# Side-chain replacements in an antibody Fv directed at a Kineococcus oxidoreductase

Target sequence: MTTSPSAQDLLAATSYVLLTTFRKDGRAVPTPIWVAPMDGRMVAYTGADSGKVKRIRRDGRVLLAPCTARGKPLGDSVEGRATLLAPEDVPAVRAAVAAKYGLVYRLFAVGQRLAGLVGRGHADDASAALELRVGASGAA

Starting Fv: VH: EVQLQQSGAELVRPGALVKLSCKASGFTSTFSFMHWVKQRPEQGLEWIGRIDPYNGNTIYDPKFQGKASITADTSSNTAYLQLSSLTSEDTAVYYCARDTIKAGSWSLAYWGQGTSVTVSS VL: DIQMTQSPASLSVSVGETVTITCRASENIDNGLAWYQQKQGKSPQLLVYAADNLADGVPSRFSGSGSGTQYSLKINSLQSEDFGNYYCQHALSPNRLTFGGGTKLEIK

The target was a PPOX class F420-dependent oxidoreductase from Kineococcus, or possibly one domain of it. Residues are numbered sequentially along each chain, without an antibody numbering scheme. All structures and effects described here were predicted by computation, and none was measured.

The site lay across several target strands and adjoining loops. In the starting model, heavy-chain F31 rested against target F22, R61, V62, L63 and E79. Beside it, heavy-chain T30 made backbone hydrogen bonds to target R61 and E79, and heavy-chain S29 and the T30 side chain also bonded to E79. Heavy-chain D52 formed a salt bridge with target R61 while lying near the like-charged target D59. Heavy-chain Y54 leaned on the same arginine and hydrogen-bonded to target R81.

Heavy-chain I101 covered target F22 and L63, while heavy-chain W106 met target F22 and bonded to the backbone of target G26. Light-chain S93, P94 and N95 lined the target's K24 to G26 segment. Each mutant was made from, and compared with, the best design so far, termed the parent.

## 1. Light-chain L97I

Light-chain L97I was predicted to be harmless, with binding about unchanged. Neither leucine nor its branched isomer kept a steady contact with the target from this CDR-L3 position. The starting design remained the parent.

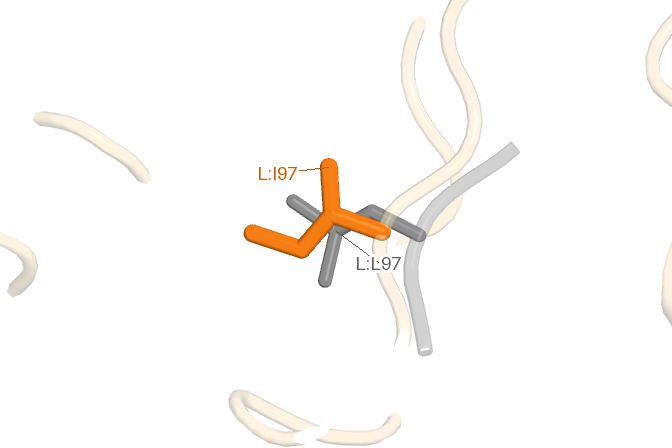
Light-chain L97I, with the old side chain in gray and the new in orange; target residues, blue in close-ups, are too distant to appear. Here and below, any dashes link polar atoms that lie close in one sampled model; the text goes by what most predictions agree on, which may be fewer bonds.

## 2. Heavy-chain W106F with light-chain S93R

With heavy-chain W106F and light-chain S93R, computed binding went down sharply, and the pair was dropped. The mutant could not be placed reliably on the target. Phenylalanine lacks the indole NH that lets tryptophan bond to the target G26 backbone, and arginine is much longer than the serine that bonded to target D25. Either replacement could have disturbed the fit.

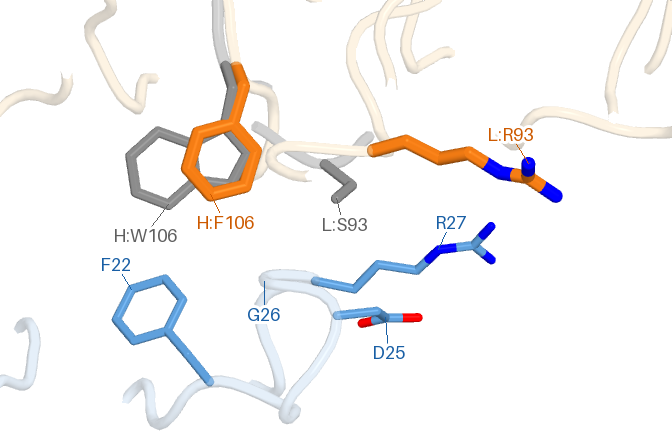
Heavy-chain W106F and light-chain S93R, overlaid on the parent's pose beside target F22, D25, G26 and R27.

## 3. Heavy-chain M34S with light-chain L97I

Combining heavy-chain M34S with light-chain L97I was predicted to improve binding, and both were carried forward. Neither position steadily touched the target before or after, so contacts did not explain the gain. Because L97I alone had been neutral, M34S was the likelier source, perhaps through the way a smaller residue let CDR-H1 settle.

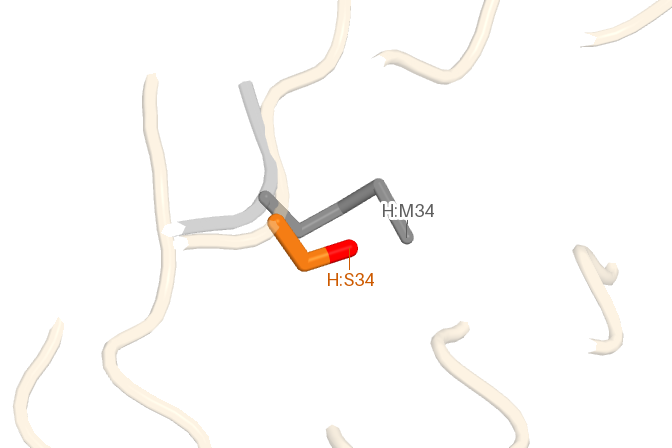
Heavy-chain M34S, with no target residue near enough to be drawn.

## 4. Heavy-chain F31L with light-chain D52S

The mutant carrying heavy-chain F31L and light-chain D52S was far less likely to bind, by the model, and was set aside. No dependable binding arrangement emerged. Light-chain D52, in CDR-L2, had made no lasting contact, whereas the heavy-chain F31 ring had spanned the target patch around F22, R61 and L63. The smaller leucine was therefore the stronger suspect in this parent, although the two replacements were not separated.

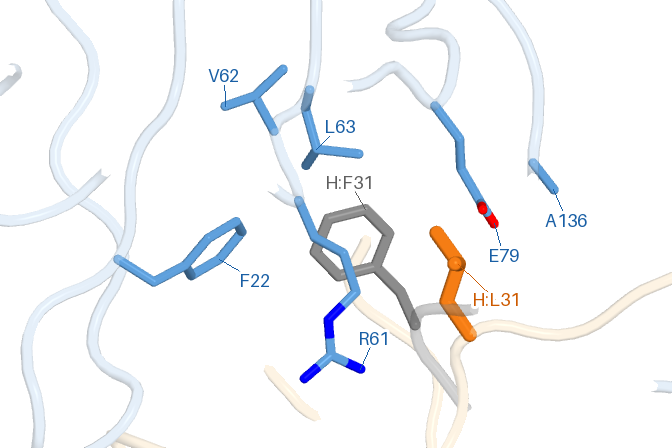
Heavy-chain F31L, overlaid on the parent's pose among target F22, R61, V62, L63 and E79.

## 5. Heavy-chain F31L/F33H

Heavy-chain F31L/F33H was predicted to be very harmful, and the parent was retained. Again the model found no trustworthy pose. Heavy-chain F33 had only grazed target R61, so the more obvious loss was the broad, flat surface that F31 had laid against the target strands.

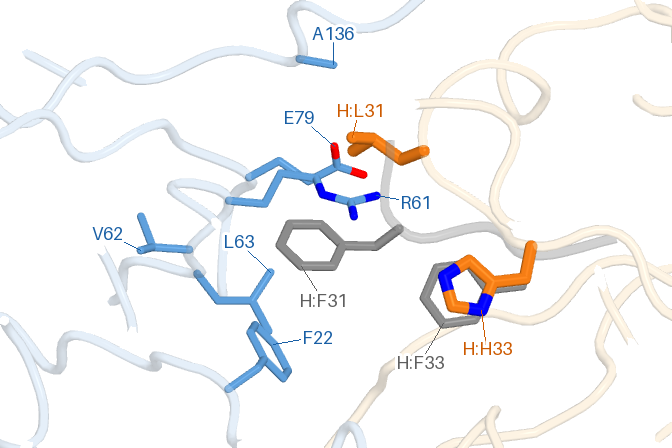
Heavy-chain F31L/F33H, superimposed on the parent's pose with target F22, R61, V62, L63 and E79.

## 6. Heavy-chain F33H

With heavy-chain F33H alone, computed binding went up, and this mutant became the parent. Phenylalanine had brushed target R61, and histidine made no steady contact, so no new interaction accounted for the gain. A smaller, more polar ring may have better suited the surroundings of the arginine. The result also pointed to F31L as the damaging replacement in the preceding mutant.

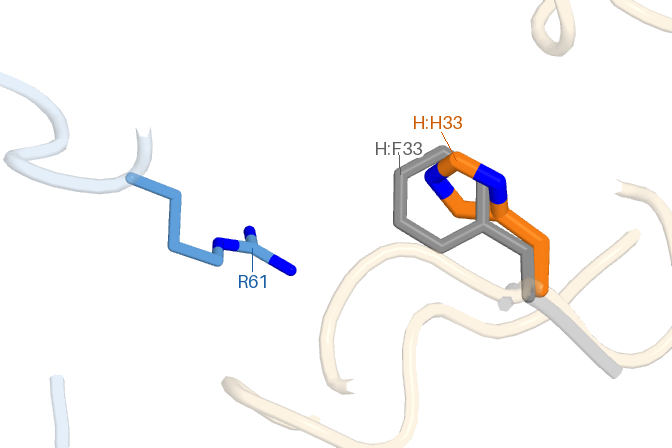
Heavy-chain F33H beside target R61.

## 7. Heavy-chain D52W/G104M

Heavy-chain D52W/G104M was predicted to impair binding and was not kept. Tryptophan lay against target R61 in place of the salt bridge. In CDR-H3, methionine reached target T20, A28 and P30, where glycine had scarcely met A28. Heavy-chain H33 and the F31 backbone gained hydrogen bonds to target R61, but heavy-chain T30 lost its bonds to target R61 and E79. The added packing apparently failed to repay the polar contacts given up.

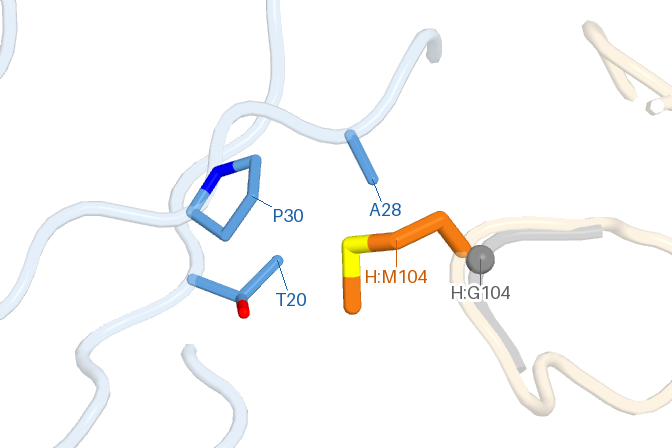
Heavy-chain G104M with target T20, A28 and P30.

## 8. Light-chain P94Y

The light-chain P94Y mutant was predicted to bind much more weakly and was discarded. Proline had sat against target G26, whereas tyrosine lay against target R58 and D59, with the Fv in a different pose. The compact, rigid proline probably shaped CDR-L3 to the target in a way that a large aromatic residue could not.

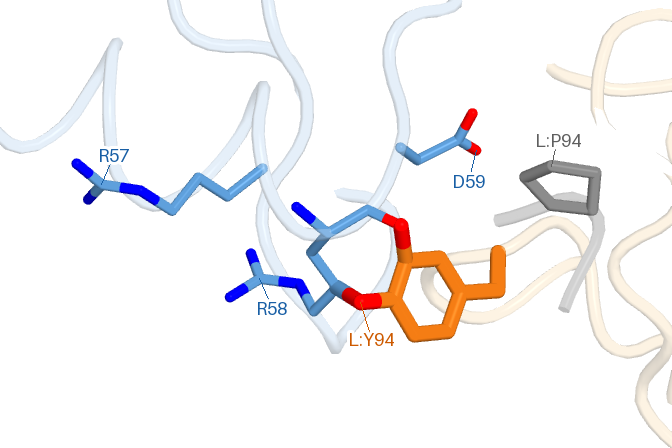
Light-chain P94Y near target R57, R58 and D59, with the parent overlaid on the mutant's pose.

## 9. Light-chain S93K/P94K

Light-chain S93K/P94K sent computed binding steeply down, leaving the parent in place. The mutant's position on the target was uncertain. It lacked both the serine that had bonded to the target D25 backbone and the proline that had touched target G26. Long, positive side chains may also have been unwelcome near target R27 and R61.

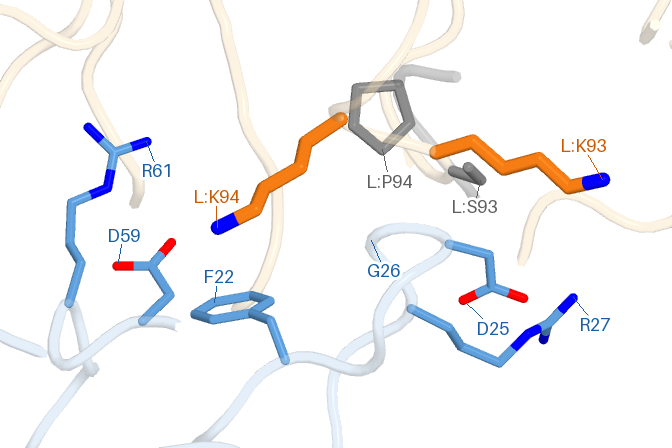
Light-chain S93K/P94K with target F22, D25, G26, R27, D59 and R61.

## 10. Heavy-chain D52Q with light-chain L92M

Together, heavy-chain D52Q and light-chain L92M were predicted to impair binding severely, and neither was adopted. Light-chain L92 rested on target R27 in the parent, and methionine kept that contact. The neutral glutamine, however, gave up the salt bridge and hardly reached target R61. Loss of the charge pair was the likelier cause, though it was not tested alone.

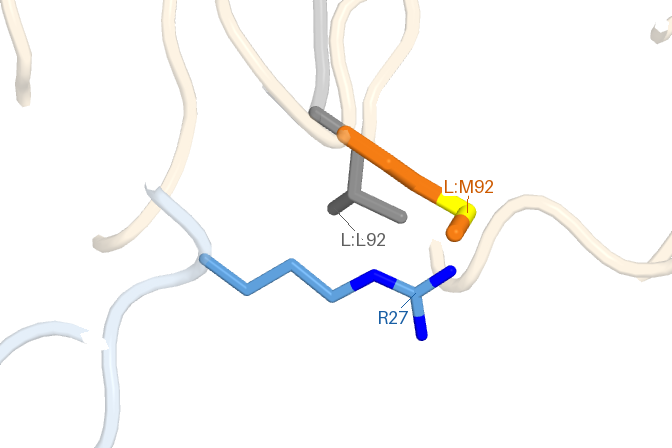
Light-chain L92M beside target R27.

## 11. Heavy-chain N57Y with light-chain L92Y

By the model, heavy-chain N57Y with light-chain L92Y made the Fv far less likely to bind, so the parent stood. No reliable complex was obtained. The asparagine, in CDR-H2, had held no steady contact, while the leucine had lain against target R27. A bulky tyrosine at either position might have crowded the interface.

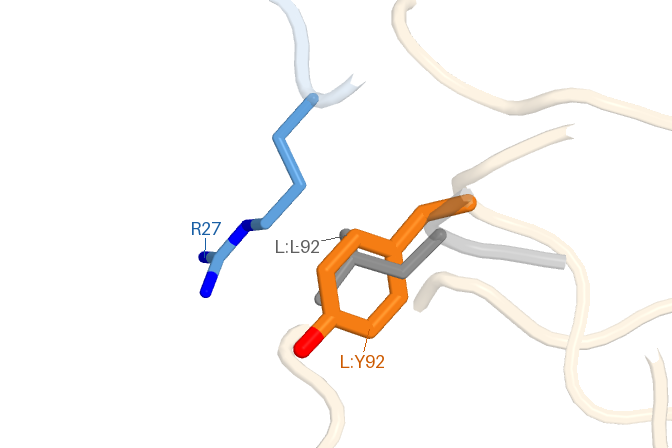
Light-chain L92Y, placed on the parent's pose next to target R27.

## 12. Heavy-chain F31I

Heavy-chain F31I was predicted to be strongly harmful and was rejected. This single replacement left the model without a credible pose. Isoleucine is hydrophobic, but it branches next to the backbone and probably could not lie across target F22, R61 and L63 as the ring had.

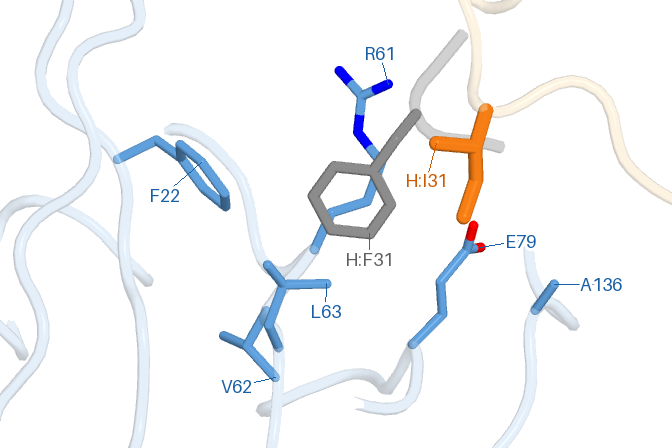
Heavy-chain F31I, overlaid on the parent's pose with target F22, R61, V62, L63 and E79.

## 13. Heavy-chain T28L/D99T

The heavy-chain T28L/D99T mutant was predicted to bind more tightly and became the parent. T28 had lightly touched target A136, but neither D99 nor either new residue made a steady contact. Hydrogen bonds from heavy-chain S29 to target E79 and from heavy-chain Y54 to target R81 were lost, so the contacts offered no explanation. An indirect effect on the shape of CDR-H1 or CDR-H3 was possible.

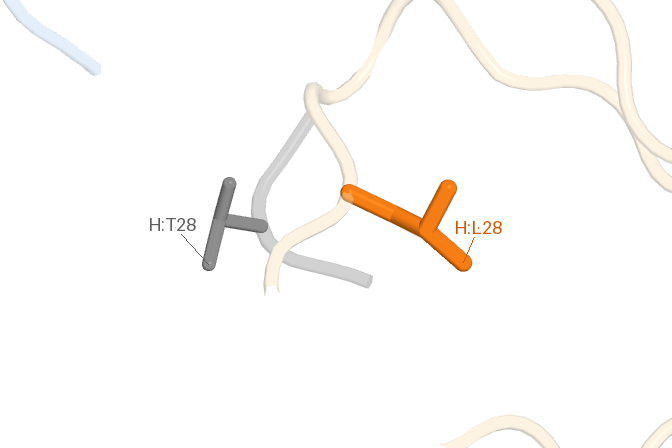
Heavy-chain T28L, with no target residue close enough to be shown.

## 14. Heavy-chain T30Y/P53L

Computed binding went down with heavy-chain T30Y/P53L, which was not carried forward. Tyrosine kept the backbone bonds to target R61 and E79, packed against target R61 and A136, and bonded to the target G135 backbone. Heavy-chain S29 also regained its bond to target E79, and heavy-chain D52 no longer lay close to target D59. The loss of threonine's side-chain bonds to target E79 and R81 may have outweighed these changes. Alternatively, removing the proline may have loosened CDR-H2, although position 53 made no steady contact in either form.

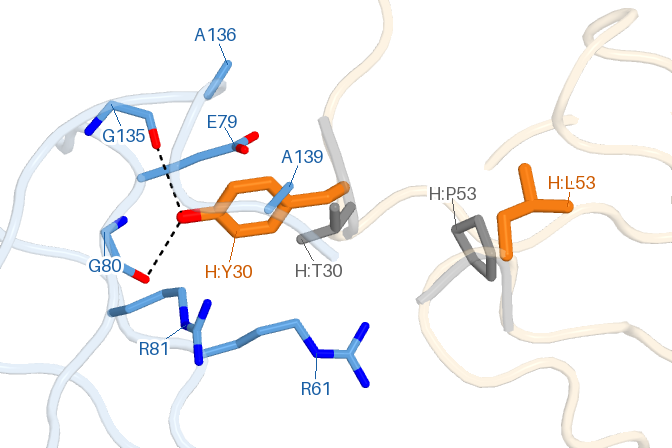
Heavy-chain T30Y/P53L with target R61, E79, R81, G135 and A136.

## 15. Heavy-chain I101F/A103G

Heavy-chain I101F/A103G was predicted to be harmful, and the parent was kept. Phenylalanine preserved the packing against target F22 and L63 and added target A28, while heavy-chain F27 gained contact with target A136. Position 103 had no lasting contact before or after. The contacts thus gave no clear reason, though the ring may have fitted awkwardly or the glycine made CDR-H3 too flexible.

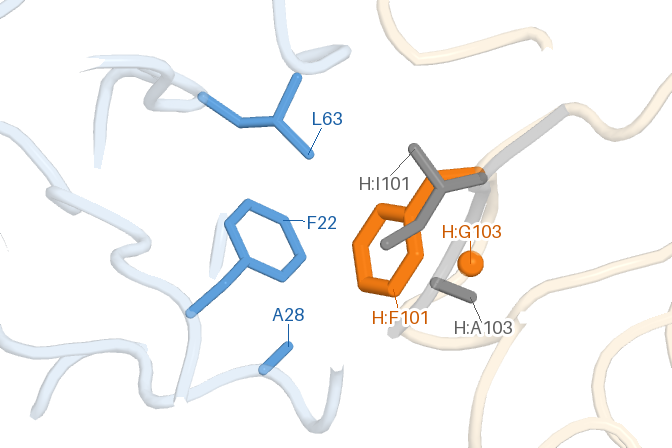
Heavy-chain I101F/A103G with target F22, A28 and L63.

## 16. Heavy-chain F31L/P53T

Heavy-chain F31L/P53T left computed binding about level, and the parent did not change. Leucine still met target F22, R61 and L63, though no longer V62 or E79. Position 53 remained without steady contact, but the neighbouring heavy-chain Y54 now packed against and hydrogen-bonded to target R81. The cost of F31L therefore seemed to depend on context, and may have been offset here by P53T or by replacements already in the parent.

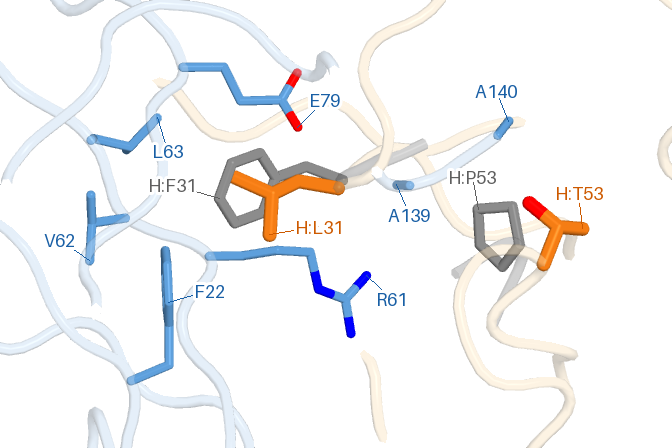
Heavy-chain F31L/P53T with target F22, R61, V62, L63 and E79.

## 17. Heavy-chain F31I with light-chain L92H

The Fv bearing heavy-chain F31I and light-chain L92H was predicted to bind far more weakly and was not retained. Its placement could not be established. F31I had been enough to cause such a loss in an earlier parent, although replacing the leucine that lay on target R27 may have contributed.

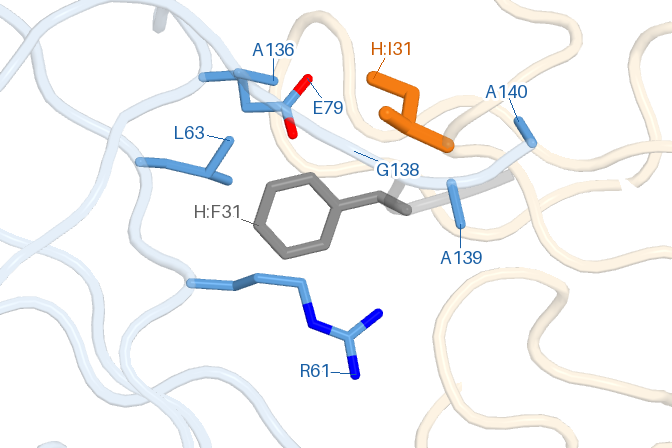
Heavy-chain F31I, superimposed on the parent's pose near target R61, L63, E79 and A136.

## The resulting design and the preferences of the site

The best design was mutant 13, which carried heavy-chain T28L/F33H/M34S/D99T and light-chain L97I. It was predicted to bind far more tightly than the starting Fv, with a confidently modelled interface.

Final Fv: VH: EVQLQQSGAELVRPGALVKLSCKASGFLSTFSHSHWVKQRPEQGLEWIGRIDPYNGNTIYDPKFQGKASITADTSSNTAYLQLSSLTSEDTAVYYCARTTIKAGSWSLAYWGQGTSVTVSS VL: DIQMTQSPASLSVSVGETVTITCRASENIDNGLAWYQQKQGKSPQLLVYAADNLADGVPSRFSGSGSGTQYSLKINSLQSEDFGNYYCQHALSPNRITFGGGTKLEIK

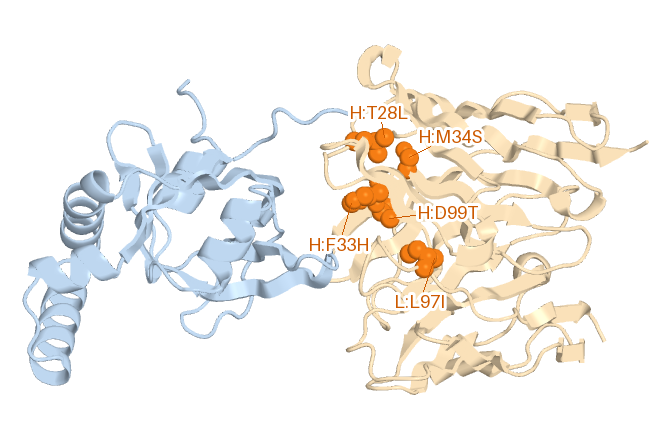
The final complex, with the target in pale blue, the Fv in pale orange and side chains that differ from the start as orange spheres.

None of the retained replacements made a steady target contact. The predictions favored preserving the contacting residues and adjusting their neighbours, including smaller, more polar side chains at heavy-chain positions 33 and 34.

On the heavy chain, they favored phenylalanine at position 31 over target F22, R61 and L63, with leucine tolerated in only one setting. Paired replacements suggested, less firmly, a small hydrogen-bonding residue at 30 for target E79 and R81, an acid at 52 for target R61, an aliphatic residue at 101 for target F22 and L63, and tryptophan at 106 for target F22 and G26. On the light chain, the favored arrangement placed L92 against target R27 and the compact S93, P94 and N95 along target D25 and G26, although N95 was never varied.

The predictions argued against isoleucine at heavy-chain 31, loss of the charge at heavy-chain 52, and bulky or positive residues at light-chain 93 and 94. They also disfavored mutants that gained packing at the expense of the existing polar contacts with target R61 and E79.